Designing a minibinder against a GAF domain protein

The target is a GAF domain-containing protein from Bacillales, possibly just one domain of it: MEGQEKFNYQEEIERFRKHFQFDFIGVALIQSANGETKWRFVSGNQSNRYKRIVLQTGKGVIGLVLKTGRPVIVEDVEQMIGKTNLYKYPLIIAEKLQSFGVIPLYKYNRVKGVLLVGYRSELLTSAVFTEFQRQVGPVFGEFYNKEMVESDGDK

The starting binder has 93 residues: MENLNLKTLTDIRLKDDGKIYEGTILKDKDTGEIYAGVKNLTDPSKPRVVVKLKDLLKYEESENENKEKIKIVYHLMFGDDLEYLKKVMKMVQ

The two are predicted to dock like this:
Amino acid sequence: MEGQEKFNYQEEIERFRKHFQFDFIGVALIQSANGETKWRFVSGNQSNRYKRIVLQTGKGVIGLVLKTGRPVIVEDVEQMIGKTNLYKYPLIIAEKLQSFGVIPLYKYNRVKGVLLVGYRSELLTSAVFTEFQRQVGPVFGEFYNKEMVESDGDK
Amino acid sequence: MENLNLKTLTDIRLKDDGKIYEGTILKDKDTGEIYAGVKNLTDPSKPRVVVKLKDLLKYEESENENKEKIKIVYHLMFGDDLEYLKKVMKMVQ
């Protein structure tokens, strides 16, 4: 078996987090072994709650991206989700995000996961989110043709 | 839970120690009382555990049976994180 180059999700999300000054960035992936969608790589997290969350396709903003393959931006969590609905979003609460955007990650013609970015004290504008998508697409769009070894420290 | 007119406010899926759980937050439509519950989805034979959300704040004052249920829900849904619990409580009021 010829060498498997591991795509380094952690290194790339840390690079994008610094470049765009996101407070939080995370990658959730569908596990091939059991079909569960879980957060596998994060940067800027203030808690370990992401480890307990199992994402459900079609549920909430993030689940809708998993289902439709269409990016979603929540420029202002309080305006667009509202305080009375925020309890439905455990990661957003745990990370104290005021804004966030979610893009799909693909393998073959299927959504493999999502990438979420967010700010704790400022709005995520359409301009910033569009620019992020343009820069991240080539980096993450190529992972389909490389074997990925799941590198996780979860025990 | 006689005569409770419960509205599901949210359900989330959680993983802990290799097992999958459904966590729910419910509101009594008549009294406004908020409940939290967990169901083991990996072993459906185990009953749902349900407690009043506010009882999670006063764990040591609870009856023995309530203490065990409170411990289970606090750990599984809230990760033993008091700050997170308090945030959720403010949101559902």

The site is rich in positive charge, from the target's Lys38, Arg49, Arg52, Lys59 and Lys88, with Glu36 as an acidic exception. Target Leu86, Tyr87, Pro90, Ile93 and Ala94 offer a more hydrophobic patch. The binder's first strand runs along the site and makes backbone hydrogen bonds with target Arg52 and Val54. Its second helix meets target Arg49 and Arg52, and its third helix covers the hydrophobic patch.

All structures and outcomes here are predictions, and none has been checked by experiment. Each step mutates the running best, which at first is the starting binder.

Step 1 combines Gly79Gln, in a loop, with Met91Tyr, in the third helix. The variant ranks far lower, and no reliable complex is predicted. The original glycine grazes target Arg49 and Arg52, while the methionine rests against target Leu86, Tyr87 and Ile93. Added bulk could be a problem in either place, but the pair cannot tell us which.

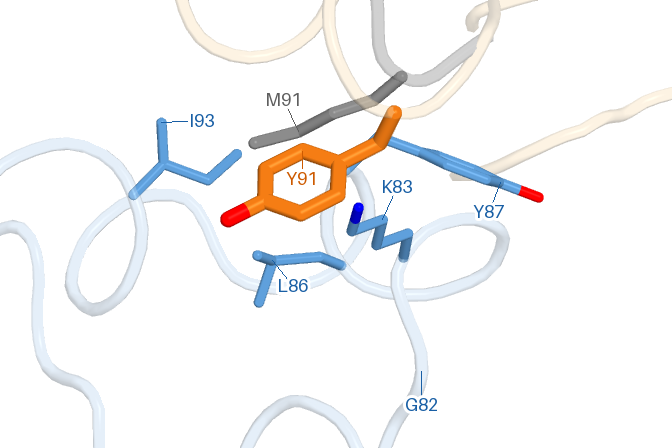
Met91Tyr is overlaid on the earlier pose, with the old side chain gray, the new one orange, and target residues including Leu86, Tyr87 and Ile93 blue. Dashes in these pictures mark polar contacts in a single prediction; the description keeps to bonds found in a majority of the models.

Step 2 makes Leu9Ile and Arg13Tyr in the first strand. The predicted effect is strongly negative. Binder Leu9 normally lies against target Tyr87 and forms a backbone hydrogen bond to it, and binder Arg13 lies along target Val54 and Gln56. The variant cannot be placed with confidence, so we cannot see which contacts suffer.

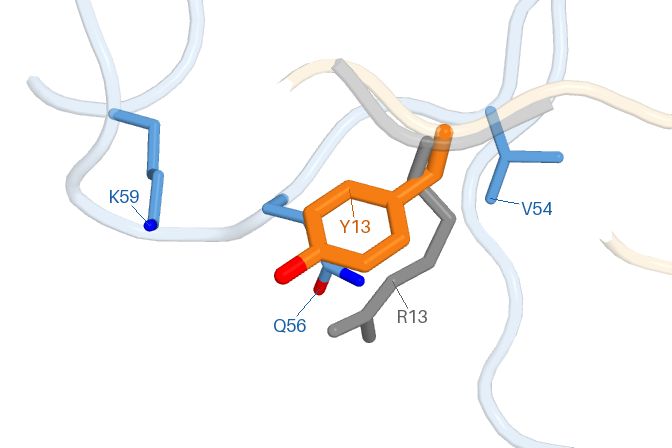
Arg13Tyr is shown with target Val54, Gln56 and Lys59.

Step 3 pairs Leu14Ser with Asp16Glu on the same strand, and comes out far behind in the prediction. Both original residues engage target Arg52, the leucine through packing and the aspartate through a salt bridge. Serine removes nonpolar surface and glutamate lengthens the reach of the charge. Together they leave the binder without a dependable position.

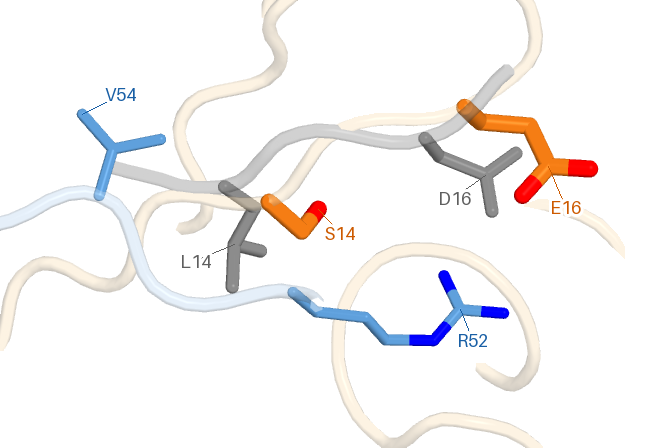
Leu14Ser and Asp16Glu are overlaid on the earlier pose beside target Arg52 and Val54.

Step 4 tries Gly79Asp alone. It ranks far lower, with no convincing docked arrangement. An acid near target Arg49 and Arg52 looks attractive, yet both replacements of this glycine appear in designs that fall sharply. The loop may need a backbone shape that glycine adopts easily, or it may lack room for a side chain.

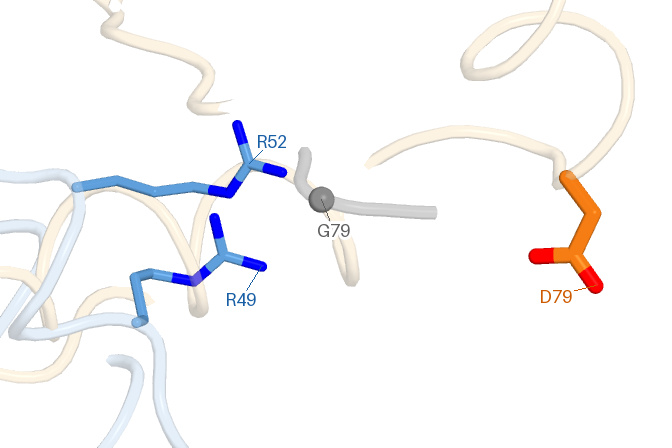
Gly79Asp is superimposed on the earlier pose near target Arg49 and Arg52.

Step 5 takes Asp16Glu by itself, and the ranking is essentially unchanged. Glutamate keeps the salt bridge to target Arg52, although backbone hydrogen bonds from binder Asp11 to target Lys59 and from binder Met77 to target Arg49 disappear. This tolerance suggests that the drop in step 3 comes from Leu14Ser or from the combination. The running best keeps its aspartate.

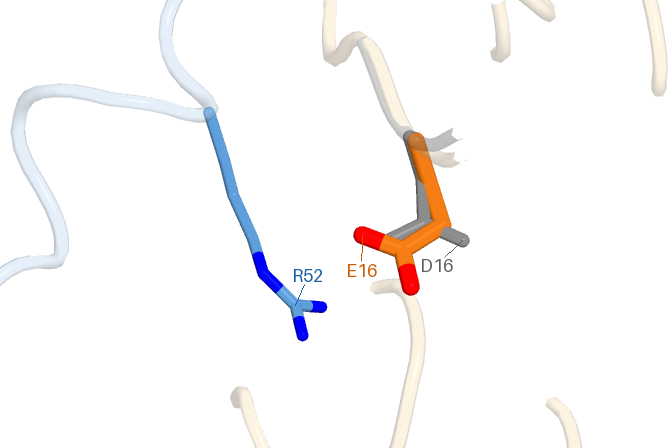
Asp16Glu appears next to target Arg52.

Step 6 introduces Asp11Tyr in the first strand, with a large negative effect on the prediction. The aspartate holds target Lys59 through a salt bridge and a backbone hydrogen bond, whereas the tyrosine variant has no trustworthy placement. Either the lost charge or the bulky ring could be responsible.

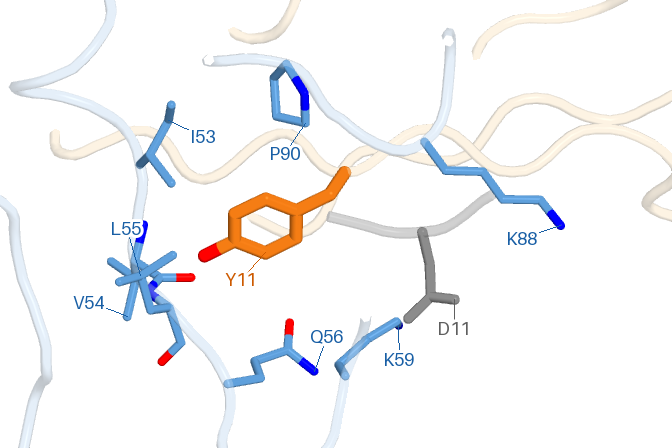
Asp11Tyr is overlaid on the earlier pose among target residues including Gln56, Lys59 and Lys88.

Step 7 brings Arg13Phe together with Lys15Asn. This design ranks far lower, and its position on the target is uncertain. Binder positions 13 and 15 pair with the backbones of target Val54 and Arg52, and the lysine also forms a salt bridge with target Glu36 and touches target Lys38. Changing both side chains may unsettle this stretch of backbone pairing.

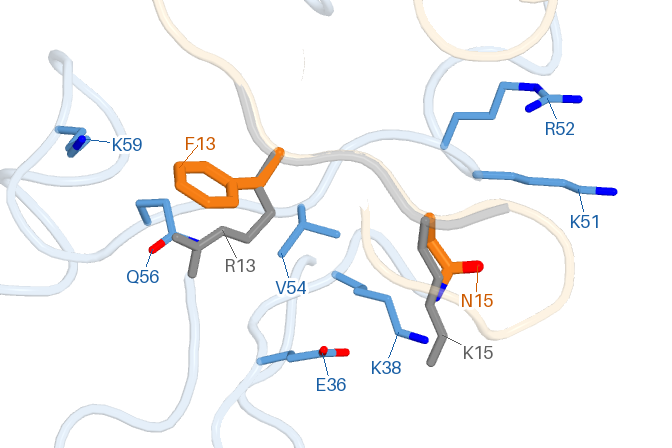
Arg13Phe and Lys15Asn are drawn with target residues including Glu36, Lys38, Arg52 and Val54.

Step 8 is the loop mutation Asp81Thr, which comes out behind. The aspartate only brushes target Arg49, and threonine makes no lasting target contact. The backbone hydrogen bond from binder Phe78 to that arginine is also lost. A nearby negative charge may help keep the arginine in position.

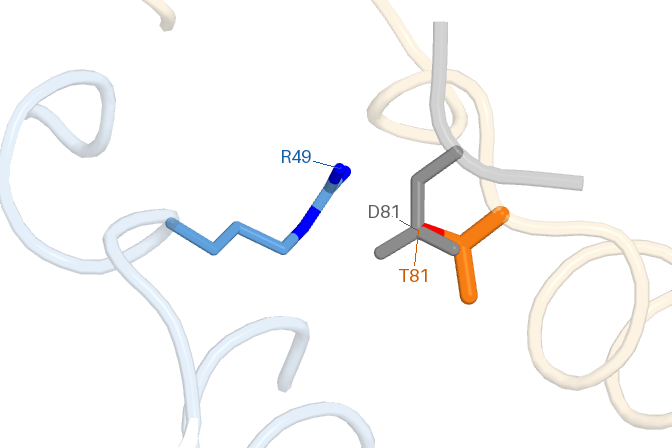
Asp81Thr is shown near target Arg49.

Step 9 isolates Arg13Tyr, and the predicted effect is negative. Tyrosine preserves the backbone pairing with target Val54 and the packing against Val54 and Gln56, so the local contacts do not explain the decline. Further along, binder Asp11 loses its backbone hydrogen bond to target Lys59. The drop is smaller than in step 2, suggesting that Leu9Ile adds to the damage there.

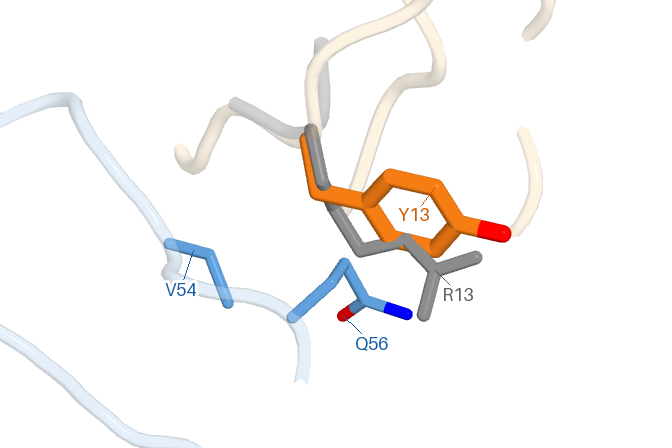
Arg13Tyr appears alongside target Val54 and Gln56.

Step 10 places Tyr84Glu in the third helix. It falls far behind the running best. The tyrosine spreads over target Arg49, Pro90, Ile93 and Ala94, and without it no reliable complex emerges. Glutamate could in principle pair with the arginine, but it probably makes a poor cover for the nonpolar residues.

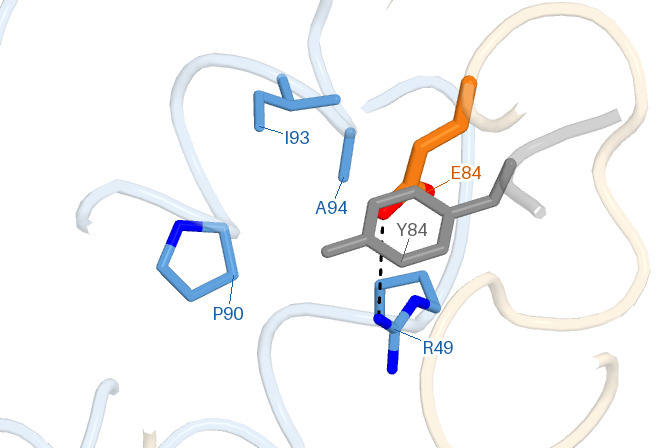
Tyr84Glu is drawn with target Arg49, Pro90, Ile93 and Ala94.

Step 11 makes Val88Asp, one helical turn further on. The design ranks far lower and has no settled binding arrangement. Valine makes only glancing contact with target Ile93, so little direct packing is at stake. More likely, a charge is costly beside the hydrophobic patch, or aspartate disturbs the helix itself.

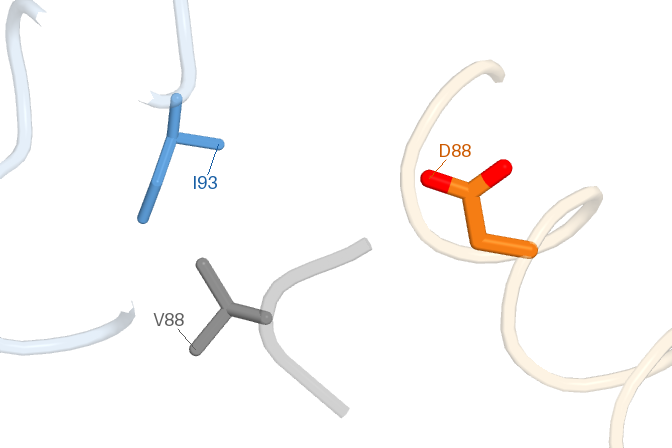
Val88Asp is superimposed on the earlier pose beside target Ile93.

Step 12 changes the second helix with Phe78Glu. The predicted effect is strongly negative, and the docking becomes uncertain. Phenylalanine engages target Arg49 through a backbone hydrogen bond, which glutamate could also make. That contact does not account for the result, and the ring may instead support the binder's own fold.

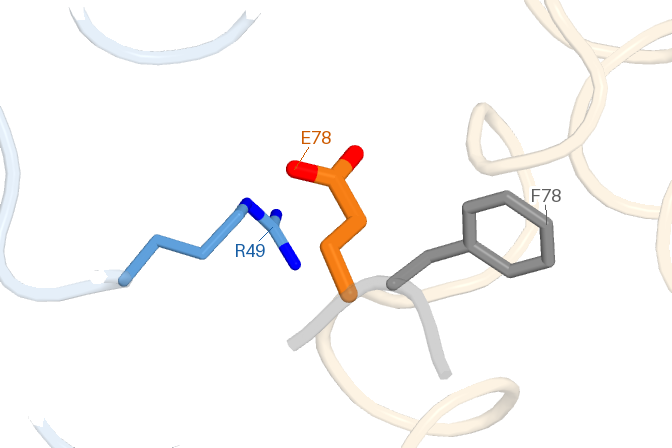
Phe78Glu is overlaid on the earlier pose near target Arg49.

Step 13 combines Thr10Trp in the strand with Met91Ile in the third helix, and ranks lower. Tryptophan retains the threonine's contacts with target Tyr87 and Lys88 and adds Pro90. Isoleucine touches target Leu86, Tyr87 and Ile93, just as methionine does. The contacts identify no culprit, and they show that touching more of the target need not improve a design.

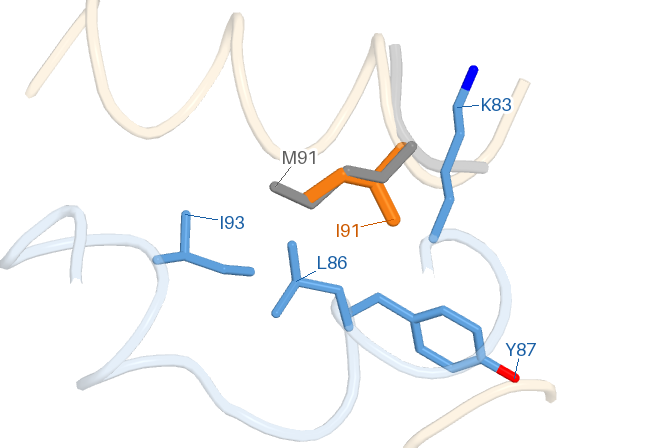
Met91Ile is shown with target Lys83, Leu86, Tyr87 and Ile93.

Step 14 pairs Arg13Phe with Lys15Asp. It comes out far behind, with no credible placement on the target. As in step 7, the strand gives up the arginine lying along target Val54 and Gln56 and the lysine that pairs with target Glu36. Phenylalanine is common to both steps, but these pairs alone cannot assign the blame.

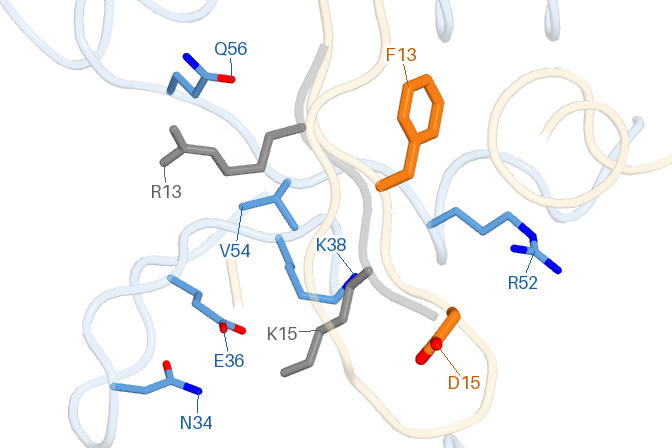
Arg13Phe and Lys15Asp are overlaid on the earlier pose near target Glu36, Lys38, Arg52 and Val54.

Step 15 applies Lys15Asp alone. It ranks higher and becomes the running best. The backbone bond to target Arg52 survives, while the salt bridge switches from target Glu36 to target Lys38. Elsewhere, binder Asp16 gains packing against target Arg52, and binder Ile20 against target Glu36. An acid plausibly suits this spot because it turns a like-charged neighbor into a partner. The result also implicates Arg13Phe, alone or in combination, in the drop at step 14.

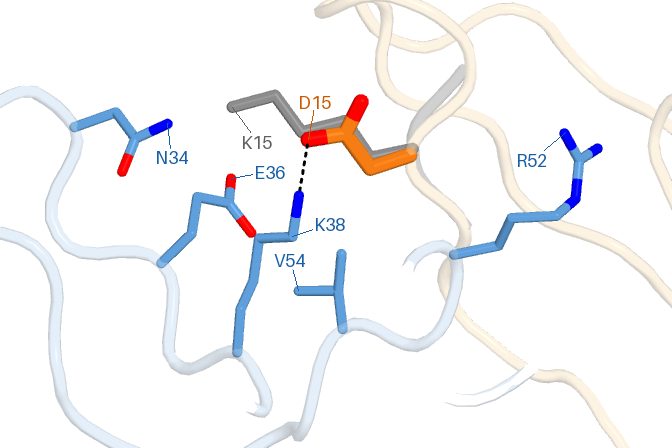
Lys15Asp is drawn with target Asn34, Glu36, Lys38, Arg52 and Val54.

Step 16 adds Ile12Ser and Leu14Val to the design carrying Asp15. The predicted effect is negative. Isoleucine sits against target Pro90, whereas serine only skims target Gln56 and Lys59, and binder Leu9 loses its packing with target Tyr87. Valine does rest against target Arg52, which the leucine hardly reaches in the running best. Lost nonpolar contact at position 12 is a reasonable explanation, though neither mutation is tested alone.

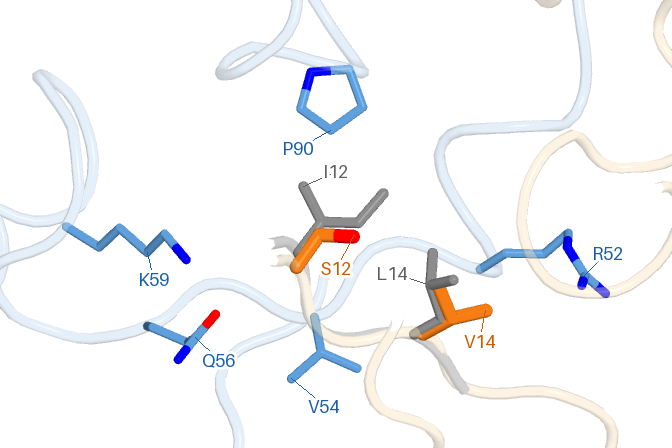
Ile12Ser and Leu14Val appear with target Arg52, Val54, Gln56, Lys59 and Pro90.

Step 17 makes Asp11Ser and Ile12Tyr, again on the Asp15 design. The pair comes out ahead in the prediction, and both mutations are kept. Serine preserves the backbone hydrogen bond to target Lys59 and replaces the salt bridge with a hydrogen bond. Tyrosine maintains contact with target Pro90, extends onto target Lys88 and hydrogen bonds to the backbone of target Tyr87. Binder Arg13 also gains a salt bridge with target Glu36. We cannot divide the credit, but a charge at position 11 is dispensable here, which makes bulk the likelier problem in step 6.

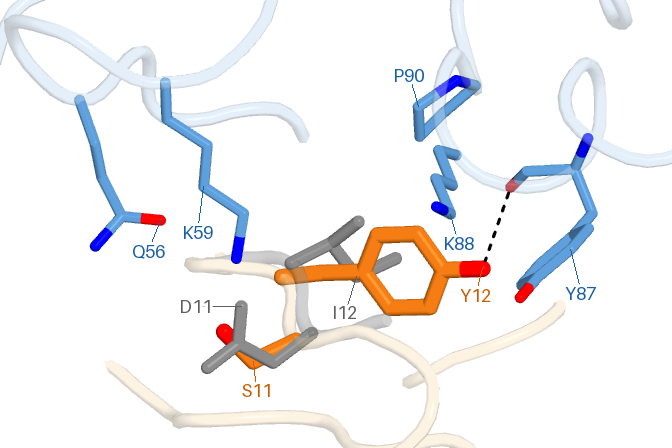
Asp11Ser and Ile12Tyr are shown with target Gln56, Lys59, Tyr87, Lys88 and Pro90.

The best design overall carries Asp11Ser, Ile12Tyr and Lys15Asp. It ranks far higher than the starting binder, and its interface is predicted with confidence. Its sequence is: MENLNLKTLTSYRLDDDGKIYEGTILKDKDTGEIYAGVKNLTDPSKPRVVVKLKDLLKYEESENENKEKIKIVYHLMFGDDLEYLKKVMKMVQ

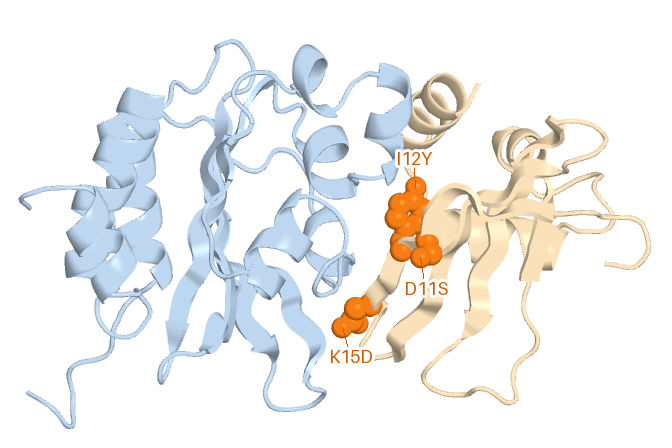
The whole final complex shows the target in pale blue and the binder in pale orange, with side chains that differ from the start as orange spheres.

The predictions favor a binder whose first strand pairs with the backbone of target Arg52 and Val54 while its side chains complement the surrounding charges. That means aspartate at binder position 15 for target Lys38, an acid of either length at 16 for target Arg52, and arginine rather than an aromatic ring at 13. A small hydrogen-bonding residue at 11, facing target Lys59, does well together with tyrosine at 12, which reaches target Tyr87, Lys88 and Pro90.

Over the hydrophobic patch, the predictions favor keeping binder Tyr84 and Val88, and the best design also retains Leu9 and Met91 against target Tyr87. Near target Arg49, they favor binder Phe78, Gly79 and Asp81. Changes to avoid include tyrosine at binder position 11 and, on the weaker evidence of paired mutations, serine at 12 or 14. Although the site is positively charged, acids at binder positions 78, 79, 84 and 88 all rank far lower. Negative charge appears to help where it meets a basic partner without displacing nonpolar packing or a loop glycine.